Researcher: The target is the acyl carrier protein from Metakinetoplastina, with this sequence: MLRVAPRAAVVLAASHRCYADHSESATRSGQYLLNKDDVLTRVLEVVKNFEKVDAAKVTPESHFINDLGLDSLDVVEVVMALEQEFILDIPDHDAEKIQSIQDAVEYIAQNPMSK

The starting design is a minibinder: SAEEAYRAEMQANNRMSELIGVQMRALIRNIREAQAAGDRAAVREYQNQFDVFYRRARVFFDDFAAAVQLPADRRQLEEYVREFERLYREYRGL

Backbone model:
């Protein structure tokens, strides 16, 4: 029997350096919201760390399935990795709508619970 | 610690199981909508996505089952697997 650890759990255990880094600036009027450019950078890094993803093909507009070649389970893994990166519980209705880098950034940046 | 690592793995597996259900329900909804619209190409595309997803999700649940050490976690896994199998039967009935 082949045993494969859940990929999302293994990835997060190995790559938590982002939480150690000091964020220097919050220039938005709502100081409890993350900077959208910082969100984009962090989302890109999460997605680029997936084994299947060619990091050179990742853009702020990349569609997970159509542009990056992920399948529907890979998208589930991406959403879960984003939840762990930003310390979020994404409601089911919103999670199903996240299909691209842009979708993720828009949701996360407007969510006041994002960390 | 080994206890902390185990708990973290179970929490991650639980969340993955929940999101698998979300995606299965979304695919089933997409198939129903495509059928209602008479869009046979879309039906085939979503069915292909579902079939690939189902096979990969089965592997995940087998791995989750192998990792479970405590009875409470096994009961939770069994609930996830029951819903997963129910959704597959719903898909097969389309």
């Amino acid at each position: 029997m082949l045993r494969v650890a859940p990929r999302a759990a293994v990835v997060l255990a190995a790559s938590h350096r982002c939480y150690a880094d000091h964020s220097e600036s919050a220039t938005r009027s709502g100081q409890y919201l993350l900077n959208k450019d910082d969100v984009l950078t962090r989302v890109l890094e999460v997605v680029k760390n997936f084994e299947k993803v060619d990091a050179a093909k990742v853009t702020p507009e990349s569609h997970f399935i159509n542009d990056l070649g992920l399948d529907s389970l890979d998208v589930v893994e991406v959403v879960m990795a984003l939840e762990q990166e930003f310390i979020l519980d994404i409601p089911d209705h919103d999670a199903e709508k996240i299909q691209s880098i842009q979708d993720a950034v828009e949701y996360i940046a407007q969510n006041p619970m994002s960390k | 610690s080994a206890e902390e690592a185990y708990r973290a793995e179970m929490q991650a597996n639980n969340r993955m199981s929940e999101l698998i259900g979300v995606q299965m329900r979304a695919l089933i909804r997409n198939i129903r909508e495509a059928q209602a619209a008479g869009d046979r190409a879309a039906v085939r595309e979503y069915q292909n996505q579902f079939d690939v997803f189902y096979r990969r999700a089965r592997v995940f649940f087998d791995d989750f089952a192998a990792a479970v050490q405590l009875p409470a976690d096994r009961r939770q896994l069994e609930e996830y697997v029951r819903e997963f199998e129910r959704l597959y039967r719903e898909y097969r009935g389309l």

Modeller: Every structure and every effect on binding discussed here is a computed prediction, not a measurement.

Researcher: Take M16->T with Q23->N, both in the binder's first helix. M16 lies against the target's L73, V76, E77 and M80, and Q23 against its S72 and V76. What happens?

Modeller: Predicted binding is far weaker, and the variant cannot be placed reliably on the target. Both new side chains are shorter and may fall short of the hydrophobic surface around the target's V76, though their effects cannot be separated.

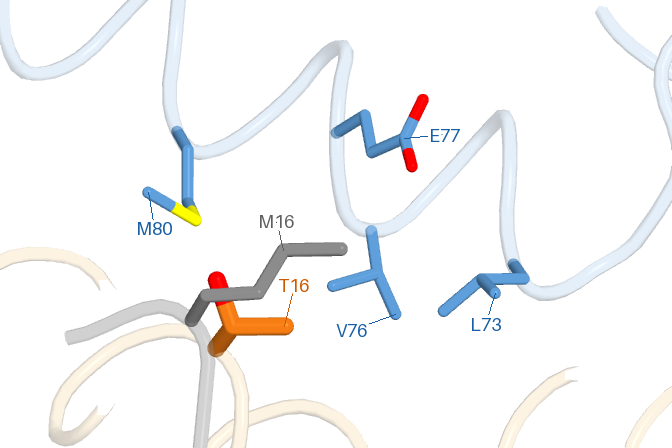
The binder's M16->T beside the target's L73, V76, E77 and M80, with the old side chain gray, the new one orange and target residues blue. Each close-up shows one of several predicted models, with close polar atoms joined by dashes; the text follows the consensus of the predictions, so the two can differ.

Researcher: What about A36->R, in the first helix, where the alanine has no consistent contact with the target?

Modeller: Predicted binding is essentially unchanged. The arginine finds no partner either, so the starting design remains the best so far.

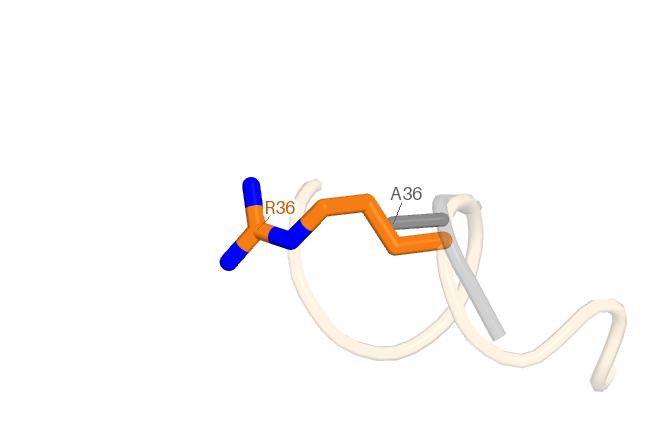
The binder's A36->R, with the old binder overlaid on the new placement and no target residue near enough to show.

Researcher: R15, in the binder's first helix, rests against the target's M80, forms a salt bridge with its E83 and hydrogen-bonds to its I90 backbone. How does R15->K fare?

Modeller: It is a much poorer predicted binder, with no dependable arrangement on the target. Lysine keeps the charge, but arginine's longer reach and flat, branched tip probably let it serve a carboxylate and a backbone carbonyl at once.

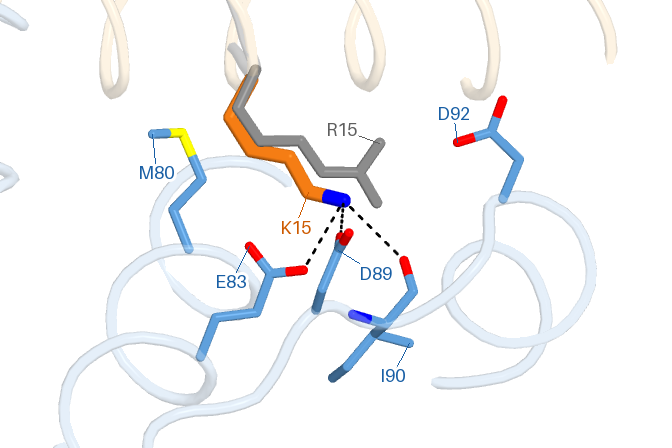
The binder's R15->K with the target's M80, E83, D89, I90 and D92.

Researcher: Suppose A36->R is paired with A66->D. A36 is clear of the target, while A66, in the second helix, grazes the target's R3.

Modeller: The variant is predicted to bind about as well as the start, and is not kept. The binder shifts position, and its R56 is no longer near the target's similarly charged R7. Neither new residue makes a lasting contact, so the aspartate gains no salt bridge with the target's R3.

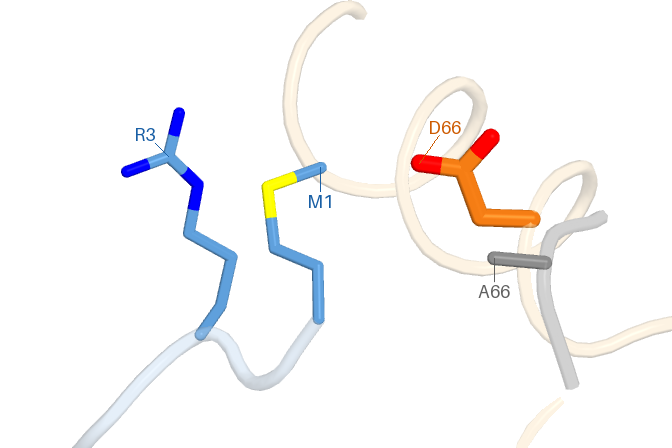
The binder's A66->D with the target's M1 and R3.

Researcher: And V22->I with A66->Q? V22, in the first helix, leans on the target's D92, and A66 skims its R3.

Modeller: That pair is predicted to bind far worse. The binder's I22 still meets the target's D92, Q66 has no regular partner, and R56 again parts from the target's R7. These contacts don't explain the drop. Since position 66 tolerated aspartate, the bulkier isoleucine is the likelier cause, but it is not tested alone.

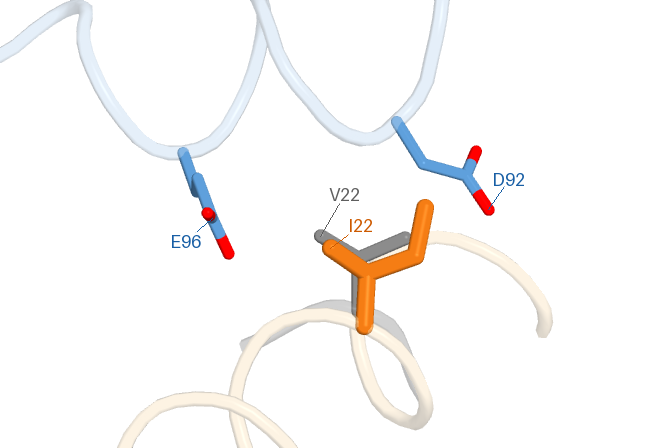
The binder's V22->I with the target's D92 and E96.

Researcher: A12, in the binder's first helix, lightly touches the target's A9 and M80. What does A12->S do?

Modeller: It leaves predicted binding about the same. Serine just brushes the target's P6 and M80, and the binder's R56 loses its proximity to the target's R7. The hydroxyl apparently adds little, and the starting design stands.

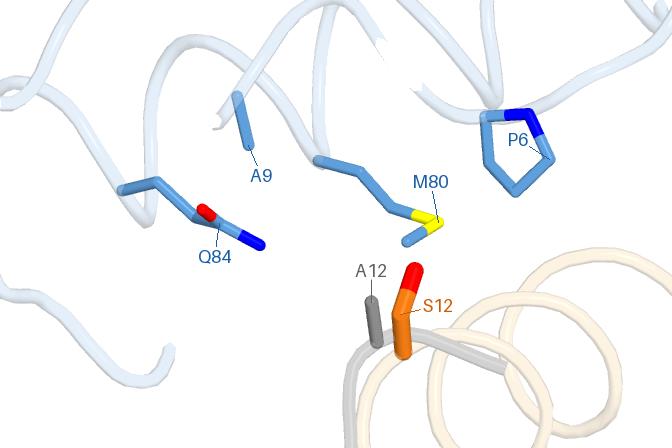
The binder's A12->S with the target's P6, A9, M80 and Q84.

Researcher: How about V52->N, in the second helix? The valine only just reaches the target's D71.

Modeller: Predicted binding is improved, making this the best design so far. Asparagine hydrogen-bonds to the target's D71, and an amide plausibly suits that acidic residue better than a hydrocarbon does. The binder's R56 also leaves the target's R7, but that happened in earlier variants without any benefit.

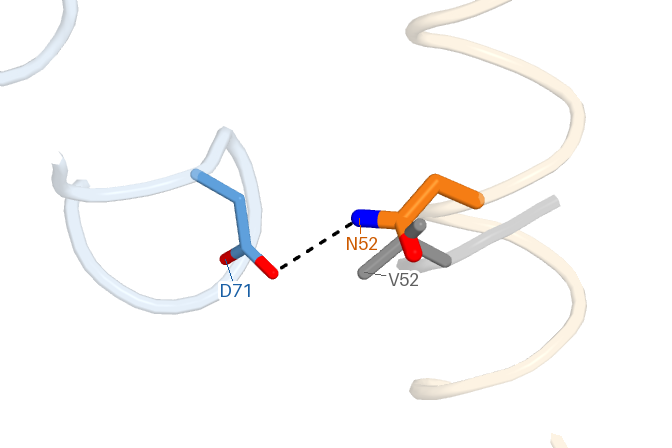
The binder's V52->N with the target's D71.

Researcher: With N52 in place, what comes of E45->A? This second-helix glutamate has no regular target partner.

Modeller: There is no real difference in predicted binding. Alanine stays out of contact too, so the charge seems dispensable here. The change is not adopted.

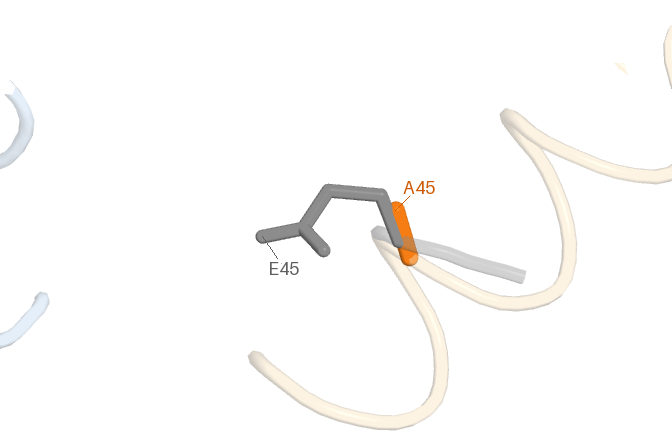
The binder's E45->A, with no target residue close enough to draw.

Researcher: Q49, also in the binder's second helix, makes slight contact with the target's S72. What about Q49->E?

Modeller: The variant is predicted to bind more tightly, and E49 joins N52 in the best design so far. The glutamate settles against the target's S72 and hydrogen-bonds to it. A carboxylate is a stronger acceptor than an amide, which may help it engage the serine.

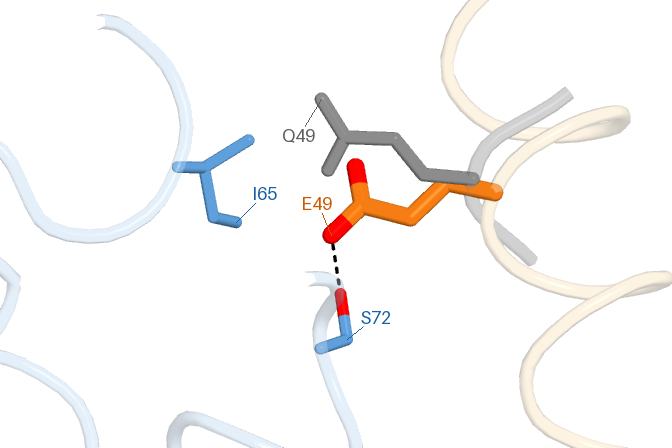
The binder's Q49->E with the target's I65 and S72.

Researcher: Consider E49->D together with F53->L, both in the second helix. E49 has that hydrogen bond to the target's S72, and F53 lies against its S72, L73 and V76.

Modeller: Predicted binding is stronger, and both changes are carried forward. Yet the binder's D49 only grazes the target's S72, without the hydrogen bond, and L53 keeps the target's S72 and L73 but not V76. The binder's M16 also loses the target's V76, and Q23 its S72. The contacts don't account for the gain. Smaller side chains may let the helices seat more comfortably, but neither change can be credited individually.

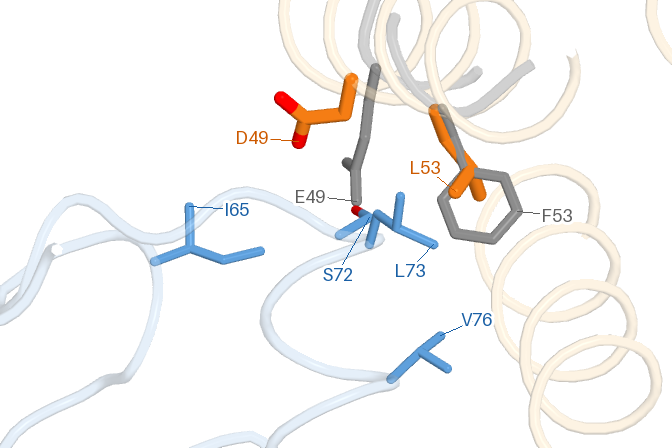
The binder's F53->L and E49->D with the target's I65, S72, L73 and V76.

Researcher: Near the start of the first helix, A5 makes no sustained target contact. Does A5->R matter?

Modeller: Predicted binding holds about level. Even the long arginine does not engage the target, and the design with D49, N52 and L53 stays the best so far.

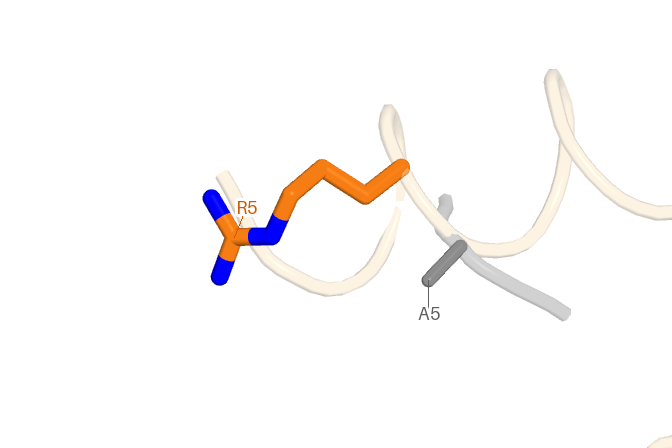
The binder's A5->R, with no target residue within drawing range.

Researcher: N13, in the binder's first helix, brushes the target's V4. How does N13->M compare?

Modeller: It is neither a better nor a poorer predicted binder, and is set aside. Methionine does make fuller contact with the target's V4, but that valine is near the chain's end, where extra packing may be worth little.

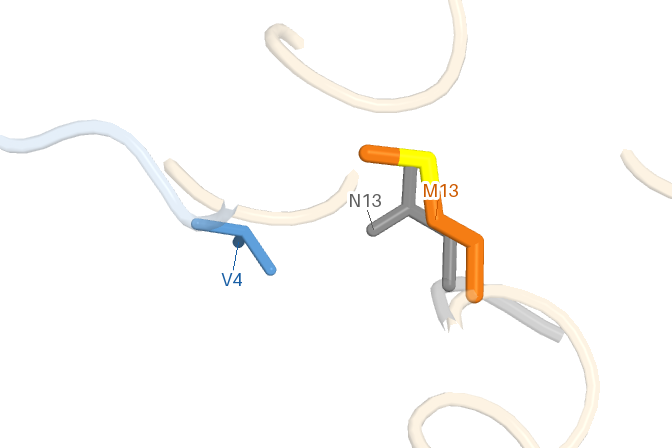
The binder's N13->M with the target's V4.

Researcher: What if E45->A comes with V59->G? Neither second-helix residue consistently touches the target.

Modeller: Predicted binding hardly moves, and both positions remain out of contact. Glycine generally destabilizes helices, but no cost shows in this prediction. Neither change is retained.

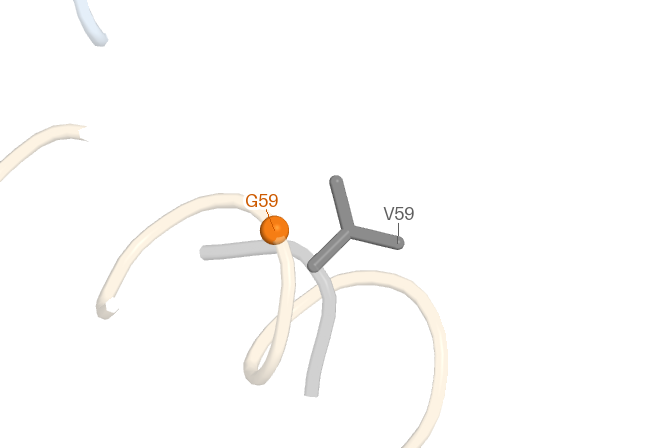
The binder's V59->G, with no target residue near enough to show.

Researcher: And A8->S, in the first helix, where the alanine has no settled target contact?

Modeller: The variant is predicted to bind much as before and is not taken forward. Serine makes a glancing contact with the target's L12, probably too slight to matter.

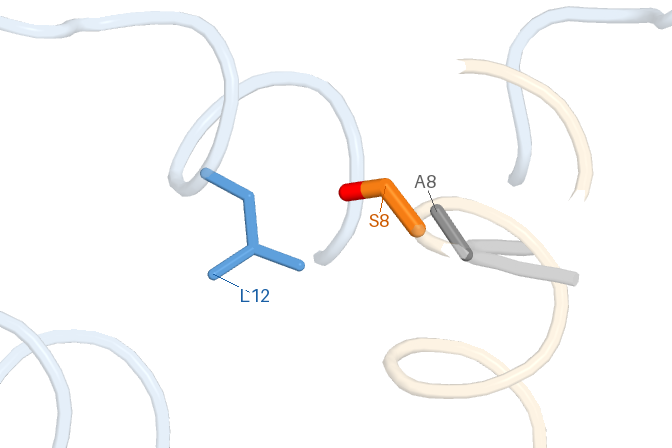
The binder's A8->S with the target's L12.

Researcher: In the best design so far, A12 just skims the target's M80. What does A12->Y give?

Modeller: Predicted binding is effectively unchanged, so alanine stays. The tyrosine rests against the target's M80, and the binder's M16 regains the target's V76. With serine and tyrosine both tolerated, this looks like an edge position with room to spare.

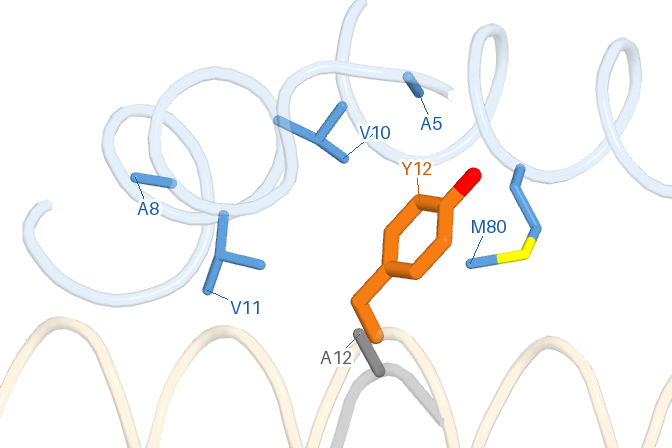
The binder's A12->Y with the target's A5, A8, V10, V11 and M80.

Researcher: L19, in the binder's first helix, now sits against the target's V76, V79 and M80. What is the effect of L19->I?

Modeller: This variant is predicted to bind far more weakly. Isoleucine touches the same residues, and the binder's I20 even picks up the target's V76, so the contacts alone give no explanation. Shape may be the reason: isoleucine branches next to the backbone and could fit this hydrophobic patch less well. Leucine stays.

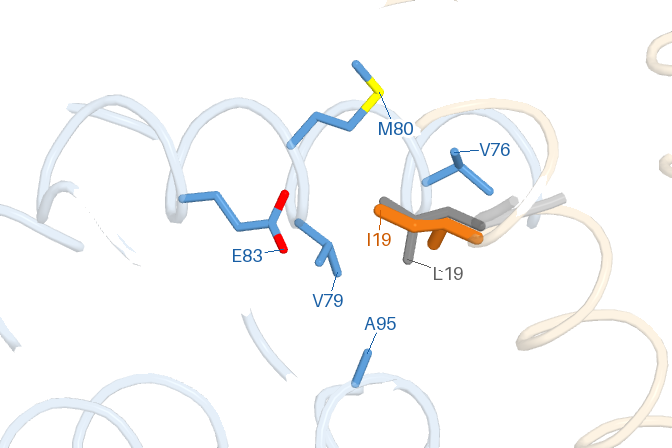
The binder's L19->I with the target's V76, V79, M80, E83 and A95.

Researcher: A57, in the second helix, has no persistent contact with the target. How about A57->F?

Modeller: Predicted binding is reduced, and the change is dropped. Phenylalanine doesn't engage the target either, although the binder's I20 gains contact with the target's V76. The ring may crowd the binder's own helices and disturb the binding face indirectly.

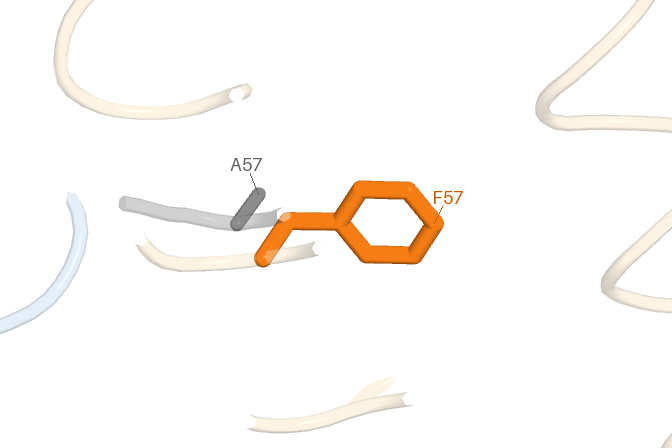
The binder's A57->F, with no target residue close enough to draw.

Researcher: What of A41->R with D62->R, at second-helix positions that both lack a stable target contact?

Modeller: Predicted binding stays roughly where it was, so neither is kept. The target's binding surface is rich in acidic residues, but these arginines pair with none of them. Added positive charge alone seems not to help.

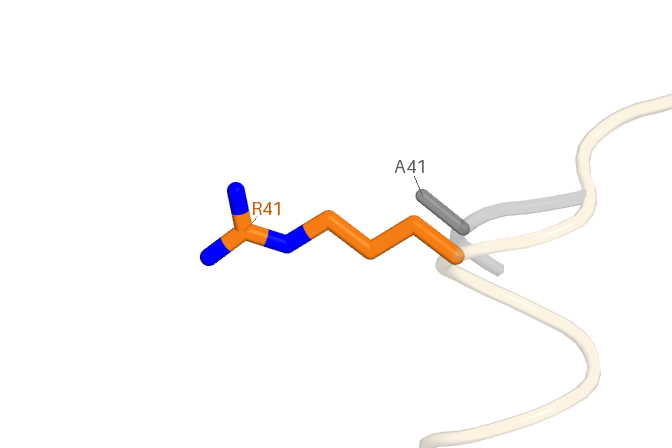
The binder's A41->R, with no target residue within drawing range.

Researcher: And A67->Y, in the second helix, where the alanine has no regular target partner?

Modeller: It makes no appreciable difference to predicted binding. The tyrosine forms no lasting contact with the target, and alanine is retained.

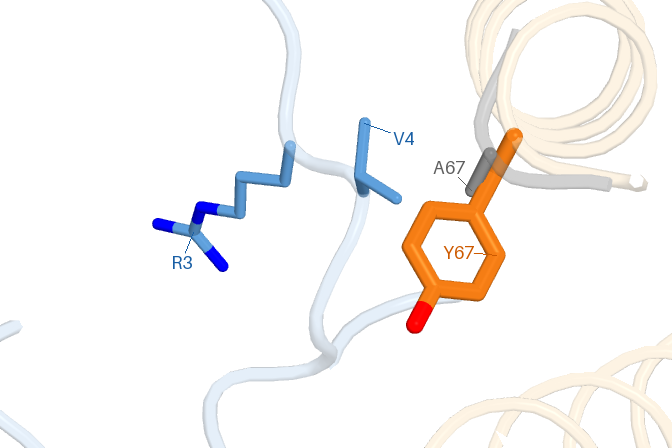
The binder's A67->Y with the target's R3 and V4.

Researcher: Which design comes out best overall?

Modeller: The one carrying Q49->D, V52->N and F53->L. It is a far better predicted binder than the start, with a confidently modelled interface. Its sequence is: SAEEAYRAEMQANNRMSELIGVQMRALIRNIREAQAAGDRAAVREYQNDFDNLYRRARVFFDDFAAAVQLPADRRQLEEYVREFERLYREYRGL

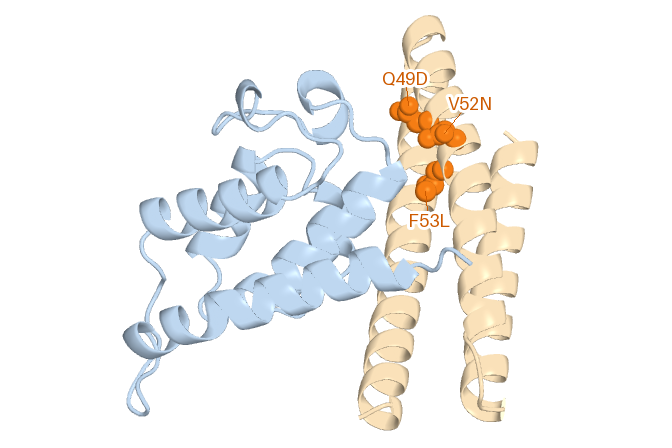
The whole final complex, with the target pale blue, the binder pale orange and side chains that differ from the start as orange spheres.

Researcher: So what does this target want from a binder?

Modeller: The predictions favor a closely fitted hydrophobic center with polar partners around it. The target's L73, V76, V79 and M80 are covered by the binder's M16, L19, I20, Q23 and L53. Position 19 prefers leucine to isoleucine, and shortening 16 and 23 together is costly.

On the acidic rim, the predictions favor arginine at binder position 15, which bridges to the target's E83 and D92 and hydrogen-bonds to its I90 backbone. The binder's R25 pairs with the target's D92, R29 with its E96, and R56 with its D71 and D74, though none of these arginines is varied. Near the target's D71 and S72, the favored set is asparagine at binder position 52 as a hydrogen-bond partner, with aspartate at 49 and leucine at 53 taken together.

The predictions argue against lysine at binder position 15, phenylalanine at 57 and, less certainly, isoleucine at 22. Extra packing at the edge and charges without a partner bring no predicted gain, while seemingly conservative swaps within the interface can cost a great deal.